Reshaping a nanobody interface against an AroM family protein

The target was an AroM family protein from Gammaproteobacteria, possibly just one domain of it. The site was mostly helical, with a leucine- and valine-rich patch bordered by charged and polar side chains.

Target sequence: MSASLAILTIGIVPMQEVLPLLTEYIDEDNISHHSLLGKLSREEVMAEYAPEAGEDTILTLLNDNHLAHVSRRKVERDLQGVVEVLDNQGYDVIILMSTHVQTLVV

Starting nanobody (VHH): QLQLVESGGGLVQAGGSLRLSCTASGRTRAMGWFRQGPGKEREFVALILWSAGLTYYADSVKGRFTISRDNAKNTLYLQMNSLKSEDTAVYYCAAGRKATPGAYNFEYWGKGTRVTVSS

The two are predicted to dock like this:
């Protein structure tokens, strides 16, 4: 059985451009993609992840196709929970794909 | 002071379906369903993470139960299909401030709703 891979992203990532690079090595049926913020509206994101004064921020693309600044601390807290659930599902590899727009924007 | 109110329990014949609801008084990072059958320990059924929408199910319910949420209503659902007598239990809604699963990480619990599956 070939390896299984979970891809975890913070916001919207152009997976159409990323998946072909991965499917040379891993069967597409063994790859899953999970976005922390990608299914949330901007209103929901800002309600839960807005930075507090003095916090480090992450710039990420939301599902309205516009950038938002979100709290690094709150994102990292919730990413840890997602990783724990994915680990319990038995993926061989979990990749956190870049948190910055320069890495993911095409 | 997060409050959770379950509804939708009842009596159903084996093979039937039932939909449970749980309304939360505020936002949560993780929600789930647990159940306790007669003379048994409380066991995990399913969870959902609000932000990622990621779901996870106990092996005993995979393919039969579906967890979902309605963020606008702060409501968690459990659609239970192909019910079996062993699904008879009090079903509890649970919620936590952390996204980590498991009973130790859920701070808030509802009072439960009873589901009885007759043969």
């Amino acid at each position: 059985m070939s390896a299984s891979l979970a891809i975890l992203t913070i916001g919207i990532v152009p997976m159409q451009e990323v998946l072909p690079l991965l499917t040379e090595y891993i069967d597409e049926d063994n790859i899953s993609h999970h976005s922390l913020l990608g299914k949330l509206s901007r209103e929901e994101v800002m309600a839960e992840y807005a930075p507090e004064a003095g916090e480090d921020t992450i710039l990420t693309l939301l599902n309205d196709n516009h950038l938002a600044h979100v709290s690094r601390r709150k994102v990292e807290r919730d990413l840890q929970g997602v990783v724990e659930v994915l680990d319990n599902q038995g993926y061989d590899v979990i990749i956190l794909m870049s948190t910055h727009v320069q890495t993911l924007v095409v | 002071q997060l409050q959770l109110v379950e509804s939708g329990g009842g009596l159903v014949q084996a093979g039937g379906s039932l939909r449970l609801s749980c309304t939360a008084s505020g936002r949560t990072r993780a929600m789930g369903w647990f159940r306790q059958g007669p003379g048994k320990e409380r066991e995990f059924v399913a969870l959902i993470l609000w932000s990622a929408g990621l779901t996870y199910y106990a092996d005993s319910v995979k393919g039969r139960f579906t967890i979902s949420r309605d963020n606008a209503k702060n409501t968690l659902y459990l659609q239970m299909n192909s019910l079996k007598s062993e699904d008879t239990a009090v079903y509890y809604c649970a919620a936590g401030r952390k996204a980590t699963p498991g009973a130790y990480n859920f701070e808030y619990w509802g009072k439960g709703t009873r589901v009885t599956v007759s043969s």

Every structure and binding effect described here was predicted by computation, not measured. Numbering is sequential along each chain rather than by an antibody scheme, and residues belong to the nanobody unless labelled as the target's.

In the starting design, L49, L54 and P101 lay against the patch at target V82, V85 and L86, while R27 and R29 formed salt bridges with target acids. Each variant was built on, and compared with, the best design so far, called the baseline.

Variant 1 was L49→W/S51→G/L54→R/A99→H. The two leucines had covered target V82, V85 and L86, S51 had hydrogen-bonded to target Y49, and A99 had made little contact. Predicted affinity fell sharply, and no reliable binding pose emerged. Extra bulk and charge probably suited the nonpolar patch poorly.

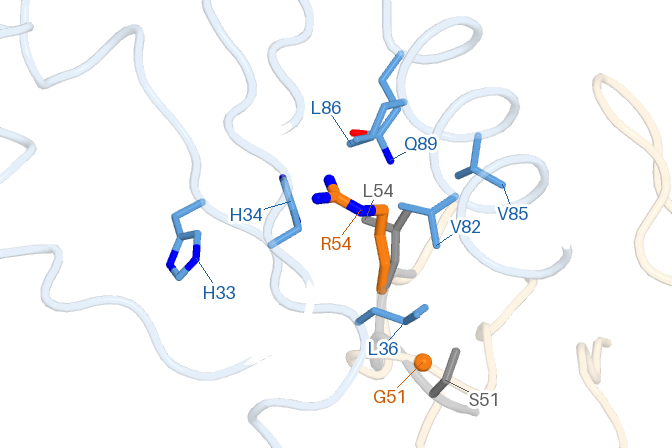
L54→R and S51→G, overlaid on the baseline pose, appear with old side chains gray, new ones orange and target residues, including L36 and V85, blue. Dashes in these pictures mark polar contacts in a single prediction; the discussion ignores those that don't recur across predictions.

Variant 2, L49→I/S51→K/L54→F/Y56→F, changed the same leucines and serine, plus a tyrosine that had rested on target V85, N88 and Q89. The result was a large fall in predicted affinity. The nanobody could not be placed with confidence, so crowding by the larger residues at 51 and 54 was only a possible explanation.

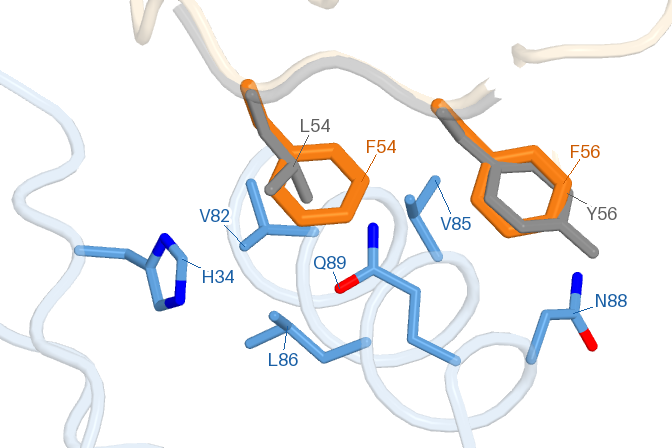
L54→F and Y56→F are overlaid on the baseline pose near target V85, L86 and N88.

In variant 3, R29→K/L54→M replaced the arginine bridging target E48 and D78 and the leucine on target V85 and L86. Predicted affinity fell, and the pose was uncertain. Since charge and hydrophobicity were preserved, side-chain shape may have mattered.

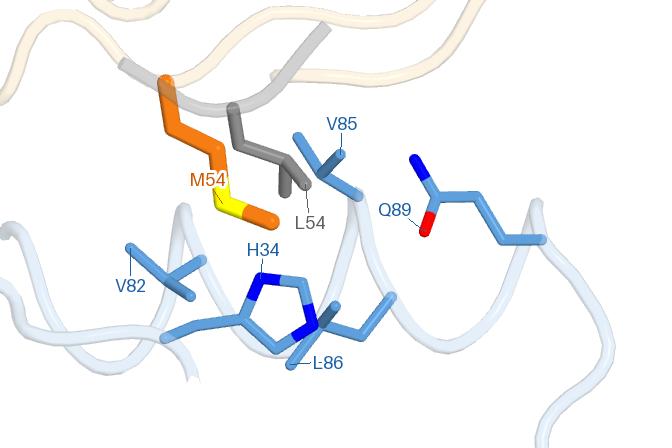
L54→M is shown beside target V82, V85 and L86.

Variant 4 paired S51→T/L54→F, at a serine lying against target L36 and Y49 and at that same leucine. Predicted affinity dropped, again without a dependable pose. The ring may have fitted poorly in the leucine's place, though neither substitution was tested alone.

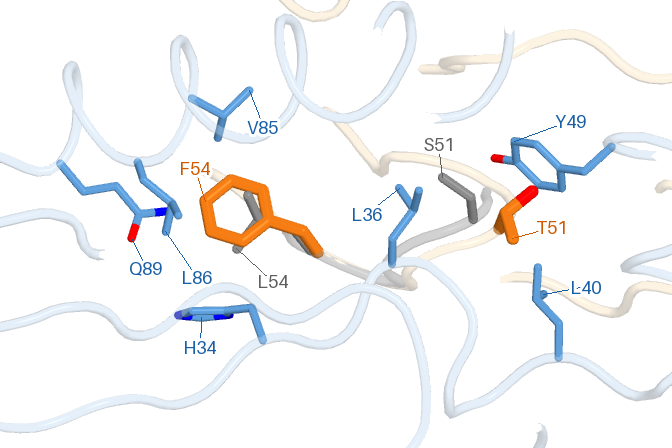
S51→T and L54→F are overlaid on the baseline pose near target L36, Y49 and V85.

Variant 5 was A52→P/E107→A. A52 had only grazed target S35, L36, K39 and V82, and E107 had no lasting contact. Predicted affinity rose, making this the baseline. P52 settled against target H34, S35 and V82, neighbouring S51 hydrogen-bonded to the target L36 backbone, and R29 left the like-charged target R77. Proline may have filled space while stiffening the loop, although removing the glutamate could also have helped.

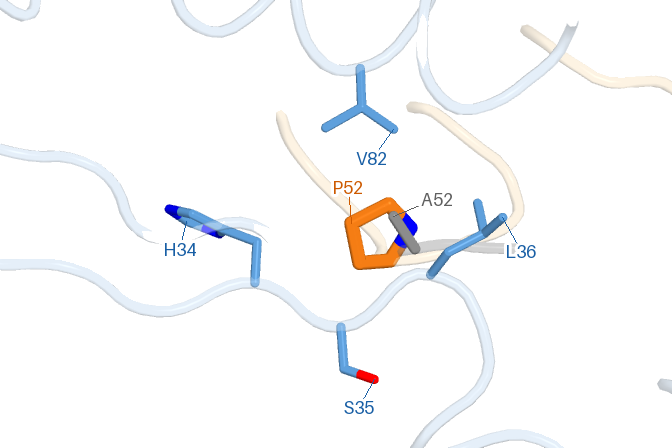
A52→P is shown with target H34, S35 and V82.

Variant 6, W50→S/Y56→D, exchanged two aromatics, the first lying on target L40 and E48 and the second on target N88. Predicted affinity increased, and both substitutions were carried forward. Neither new side chain made much contact, but K98 gained a salt bridge to target E48, and P101 met target R77 and Q80. The benefit may therefore have come indirectly, through a shift in how the nanobody sat.

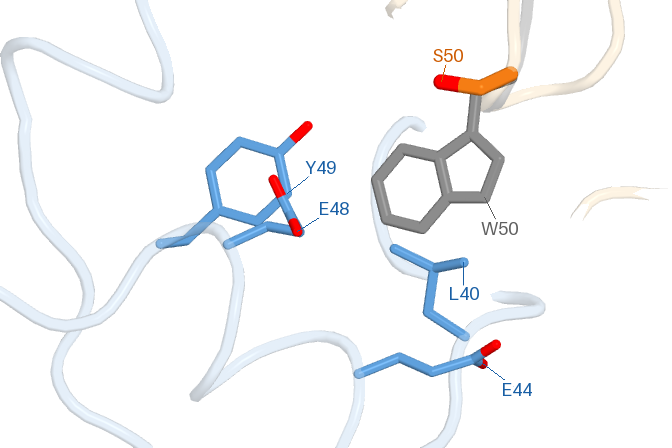
W50→S is shown near target L40, E44 and E48.

Variant 7 combined L49→M/P52→G/T100→S/G102→S. L49 had touched target V82 and V85, P52 had touched target V82, and the other two had been marginal. Predicted affinity fell steeply. G52 and S102 formed hydrogen bonds to target L36 and E84 respectively, but M49 shifted to target G81, and neither 49 nor 52 still covered target V82. The new bonds apparently could not repay the lost packing.

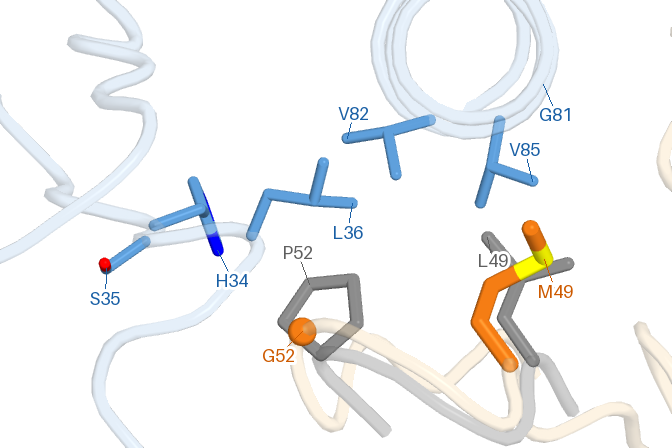
L49→M and P52→G appear with target L36, G81 and V82.

In variant 8, K98→Q/P101→E altered the lysine paired with target E48 and the proline against target R77 and Q80. Predicted affinity went down. Neither replacement held a contact, which suggested that the salt bridge, the proline's fit or both had been useful.

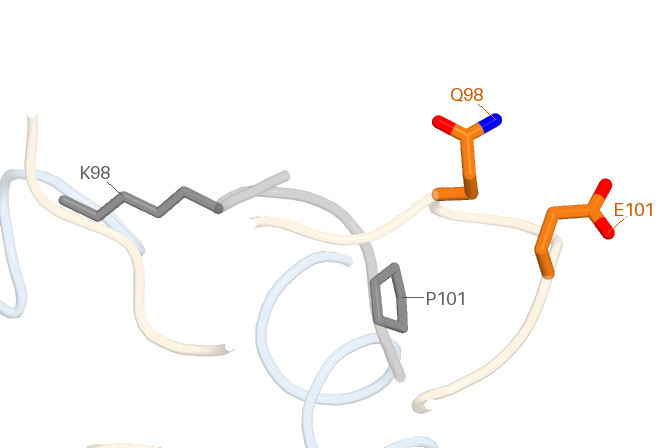
K98→Q and P101→E appear with the old binder overlaid on the new pose and no target residue close enough to draw.

Variant 9 was R27→L/S50→W/S51→T/G102→R. Of the old residues, only S51 had been firmly engaged, bonding to the target L36 backbone and touching target L40. Predicted affinity rose, and all four substitutions entered the baseline. The restored W50 covered target L40, E44 and E48, while T51 kept serine's contacts and added packing on target L36, plausibly through its extra methyl group. L27 and R102 made little or no contact. Elsewhere, D56 gained a hydrogen bond to target N88 and P101 a backbone bond to target G81, so the gain may have had several sources.

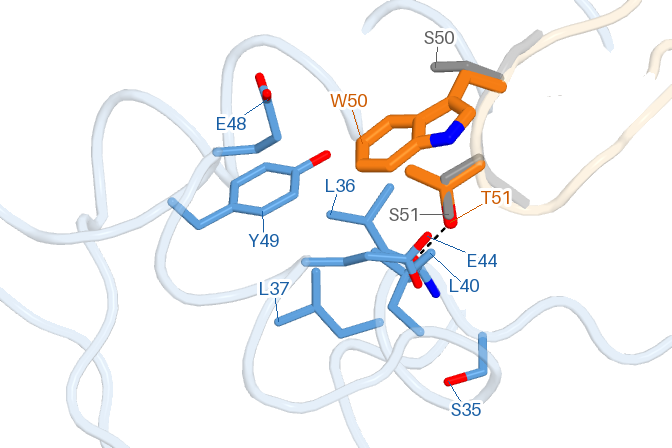
S51→T and S50→W are shown with target L36, L40, E44 and E48.

Variant 10, L54→T/R102→Y, replaced the leucine on target V85 and L86 and an arginine skimming target E84. Predicted affinity dropped a long way. T54 reached target V85 but not L86, Y102 stayed peripheral, and P101 lost its packing. Threonine was probably too short and polar for the patch.

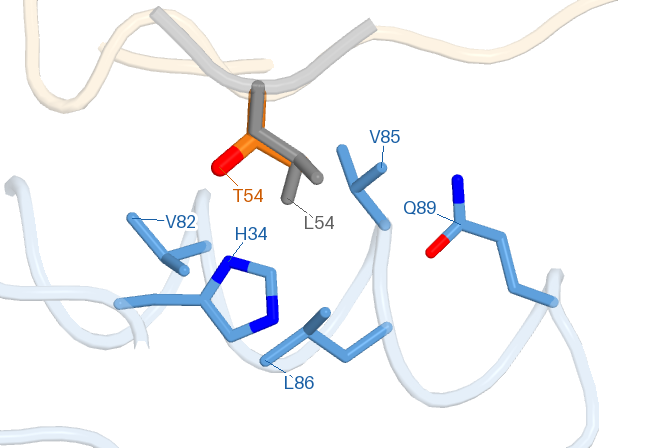
L54→T is shown beside target V85 and L86.

Variant 11 made the substitutions D56→Y/K98→T. D56 had hydrogen-bonded to target N88 and Q89, whereas K98 by then had no stable partner. A large fall in predicted affinity followed. Y56 lay against both target residues and bonded to the backbone of the first, but P101 lost its hold on target R77, Q80 and G81. Accommodating the ring may have unseated that loop.

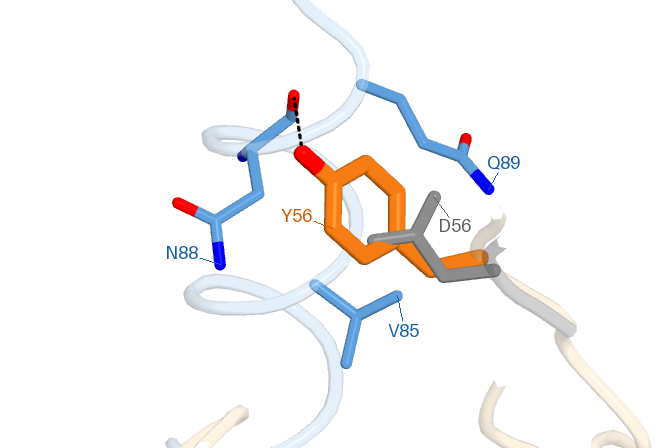
D56→Y appears with target V85, N88 and Q89.

Variant 12, R29→E/D56→T/P101→Q/Y104→N, changed the D56 and P101 contacts just described, the salt bridge from R29 to target D78, and a tyrosine spanning target E84, V85 and N88. Predicted affinity fell heavily, with no trustworthy pose. Placing glutamate near target acids was one likely cost among several.

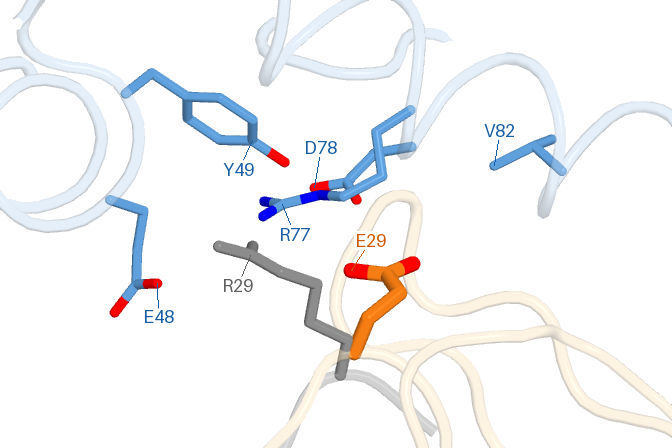
R29→E is shown near target E48, R77 and D78.

Variant 13 was D56→Y/K98→I/A103→E/Y104→G. Besides revisiting 56, 98 and 104, it replaced an alanine that had sat on target G81 and bonded through its backbone to target E84. Predicted affinity fell far below the baseline. Y56 made contacts and I98 reached target G81, but E103 and G104 disengaged. Losing the ring at 104 and adding an acid near target E84 could both have hurt.

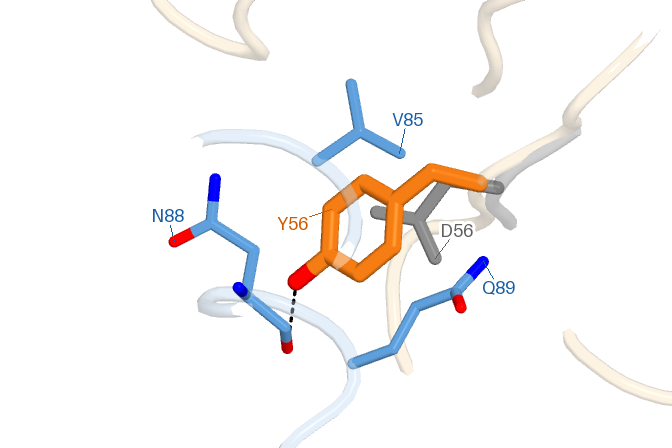
D56→Y is drawn beside target N88 and Q89.

In variant 14, L49→Q/W50→R/L54→W/P101→Q replaced four nonpolar residues whose contacts had included target V82, L40, V85 and R77, respectively. There was a steep drop in predicted affinity, and the pose was unresolved. Three polar replacements presumably stripped away too much hydrophobic surface.

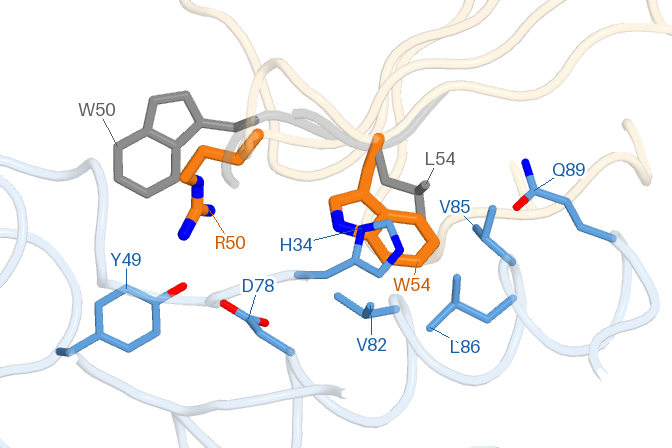
L54→W and W50→R are overlaid on the baseline pose near target Y49, V82 and V85.

Variant 15, D56→Y/G96→S/R97→D/Y104→G, changed both hydrogen-bond partners of target N88, along with two residues lacking steady contacts. Predicted affinity declined sharply. Y56 leaned on target N88, but G104 had no lasting contact and P101 lost its packing. A new salt bridge between R102 and target E84 seemingly could not compensate.

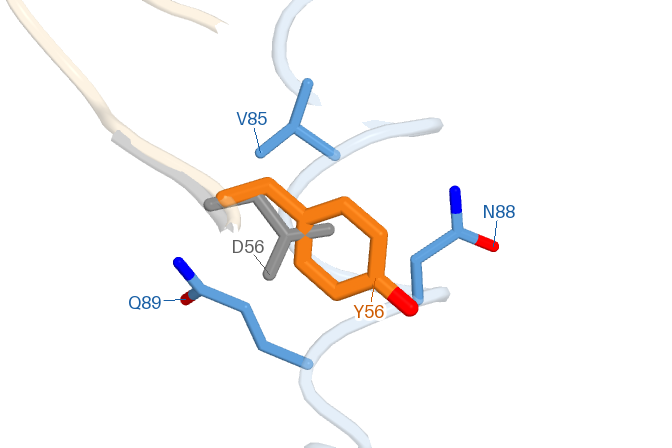
D56→Y is shown alongside target V85, N88 and Q89.

Variant 16 was R29→K/L54→A/T55→I/T100→N. R29 had paired with target D78, L54 had covered target V85 and L86, the T55 backbone had bonded to target Q89, and T100 had brushed target R77. Predicted affinity fell substantially. I55 kept the backbone bond, N100 met target G81, and K29 bridged target E48 and D78, though close to the positive target R77. A54 scarcely reached target V85, making lost hydrophobic coverage a likely contributor.

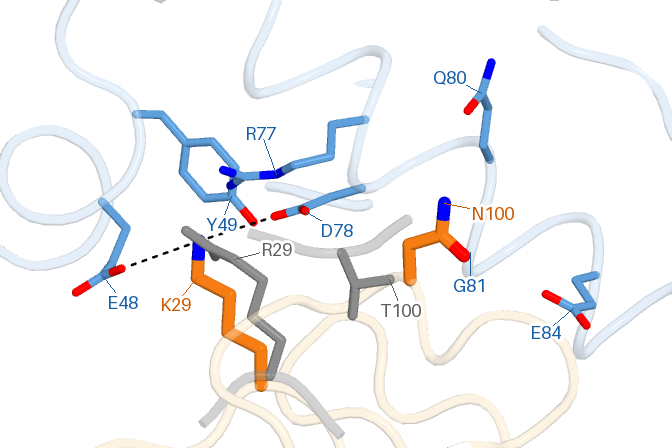
R29→K and T100→N appear with target E48, R77, D78 and G81.

Variant 17, D56→S/A103→S, replaced the aspartate bonded to target N88 and Q89 and the alanine on target G81. Predicted affinity was essentially unchanged, so the baseline stayed. S56 lost those bonds, while S103 kept alanine's contacts and added a bond to the target G81 backbone. The effects may have cancelled, or both may have been small.

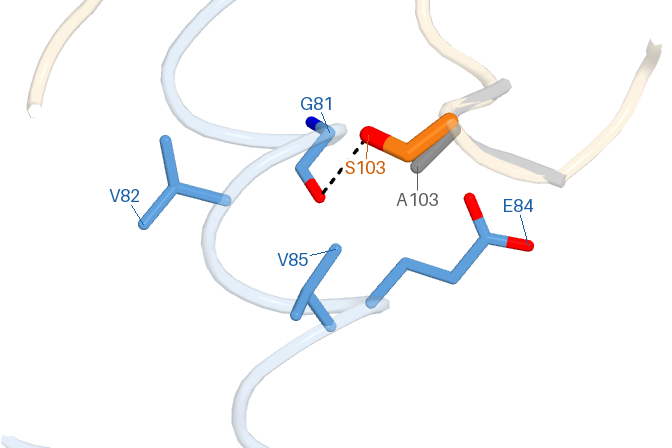
A103→S is shown with target G81 and E84.

The best design overall was variant 9, with predicted affinity far above the start and a confidently modelled interface. It carried R27→L/S51→T/A52→P/Y56→D/G102→R/E107→A, with W50 removed and then restored.

Final sequence: QLQLVESGGGLVQAGGSLRLSCTASGLTRAMGWFRQGPGKEREFVALILWTPGLTDYADSVKGRFTISRDNAKNTLYLQMNSLKSEDTAVYYCAAGRKATPRAYNFAYWGKGTRVTVSS

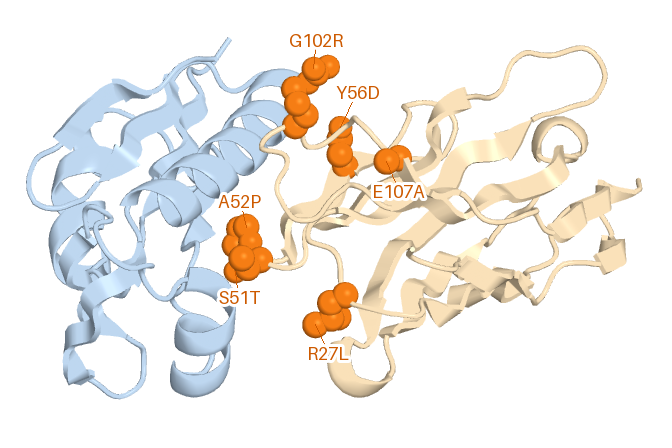
The final complex shows the target in pale blue and the nanobody in pale orange, with side chains changed from the start as orange spheres.

Taken together, the predictions favored compact nonpolar side chains over target V82, V85 and L86, supplied by L49, P52 and L54. Every variant replacing L54 lost predicted affinity, although always alongside other substitutions. Next to these, the preferred design had a small hydroxyl residue at 51 bonding to the target L36 backbone and tryptophan at 50 on target L40, though one improved variant did without that ring.

Around the patch, the models favored arginine at 29 facing target D78, proline at 101 against target R77 and Q80, a small residue at 103 over target G81, and tyrosine at 104 across target E84, V85 and N88. At 56, beside target N88 and Q89, they leaned toward a small polar residue over tyrosine. They argued against resizing the central leucines, making them polar, or putting acids at 29 or 103, and new contacts elsewhere never rescued a variant in which P101 had lost its packing on target R77.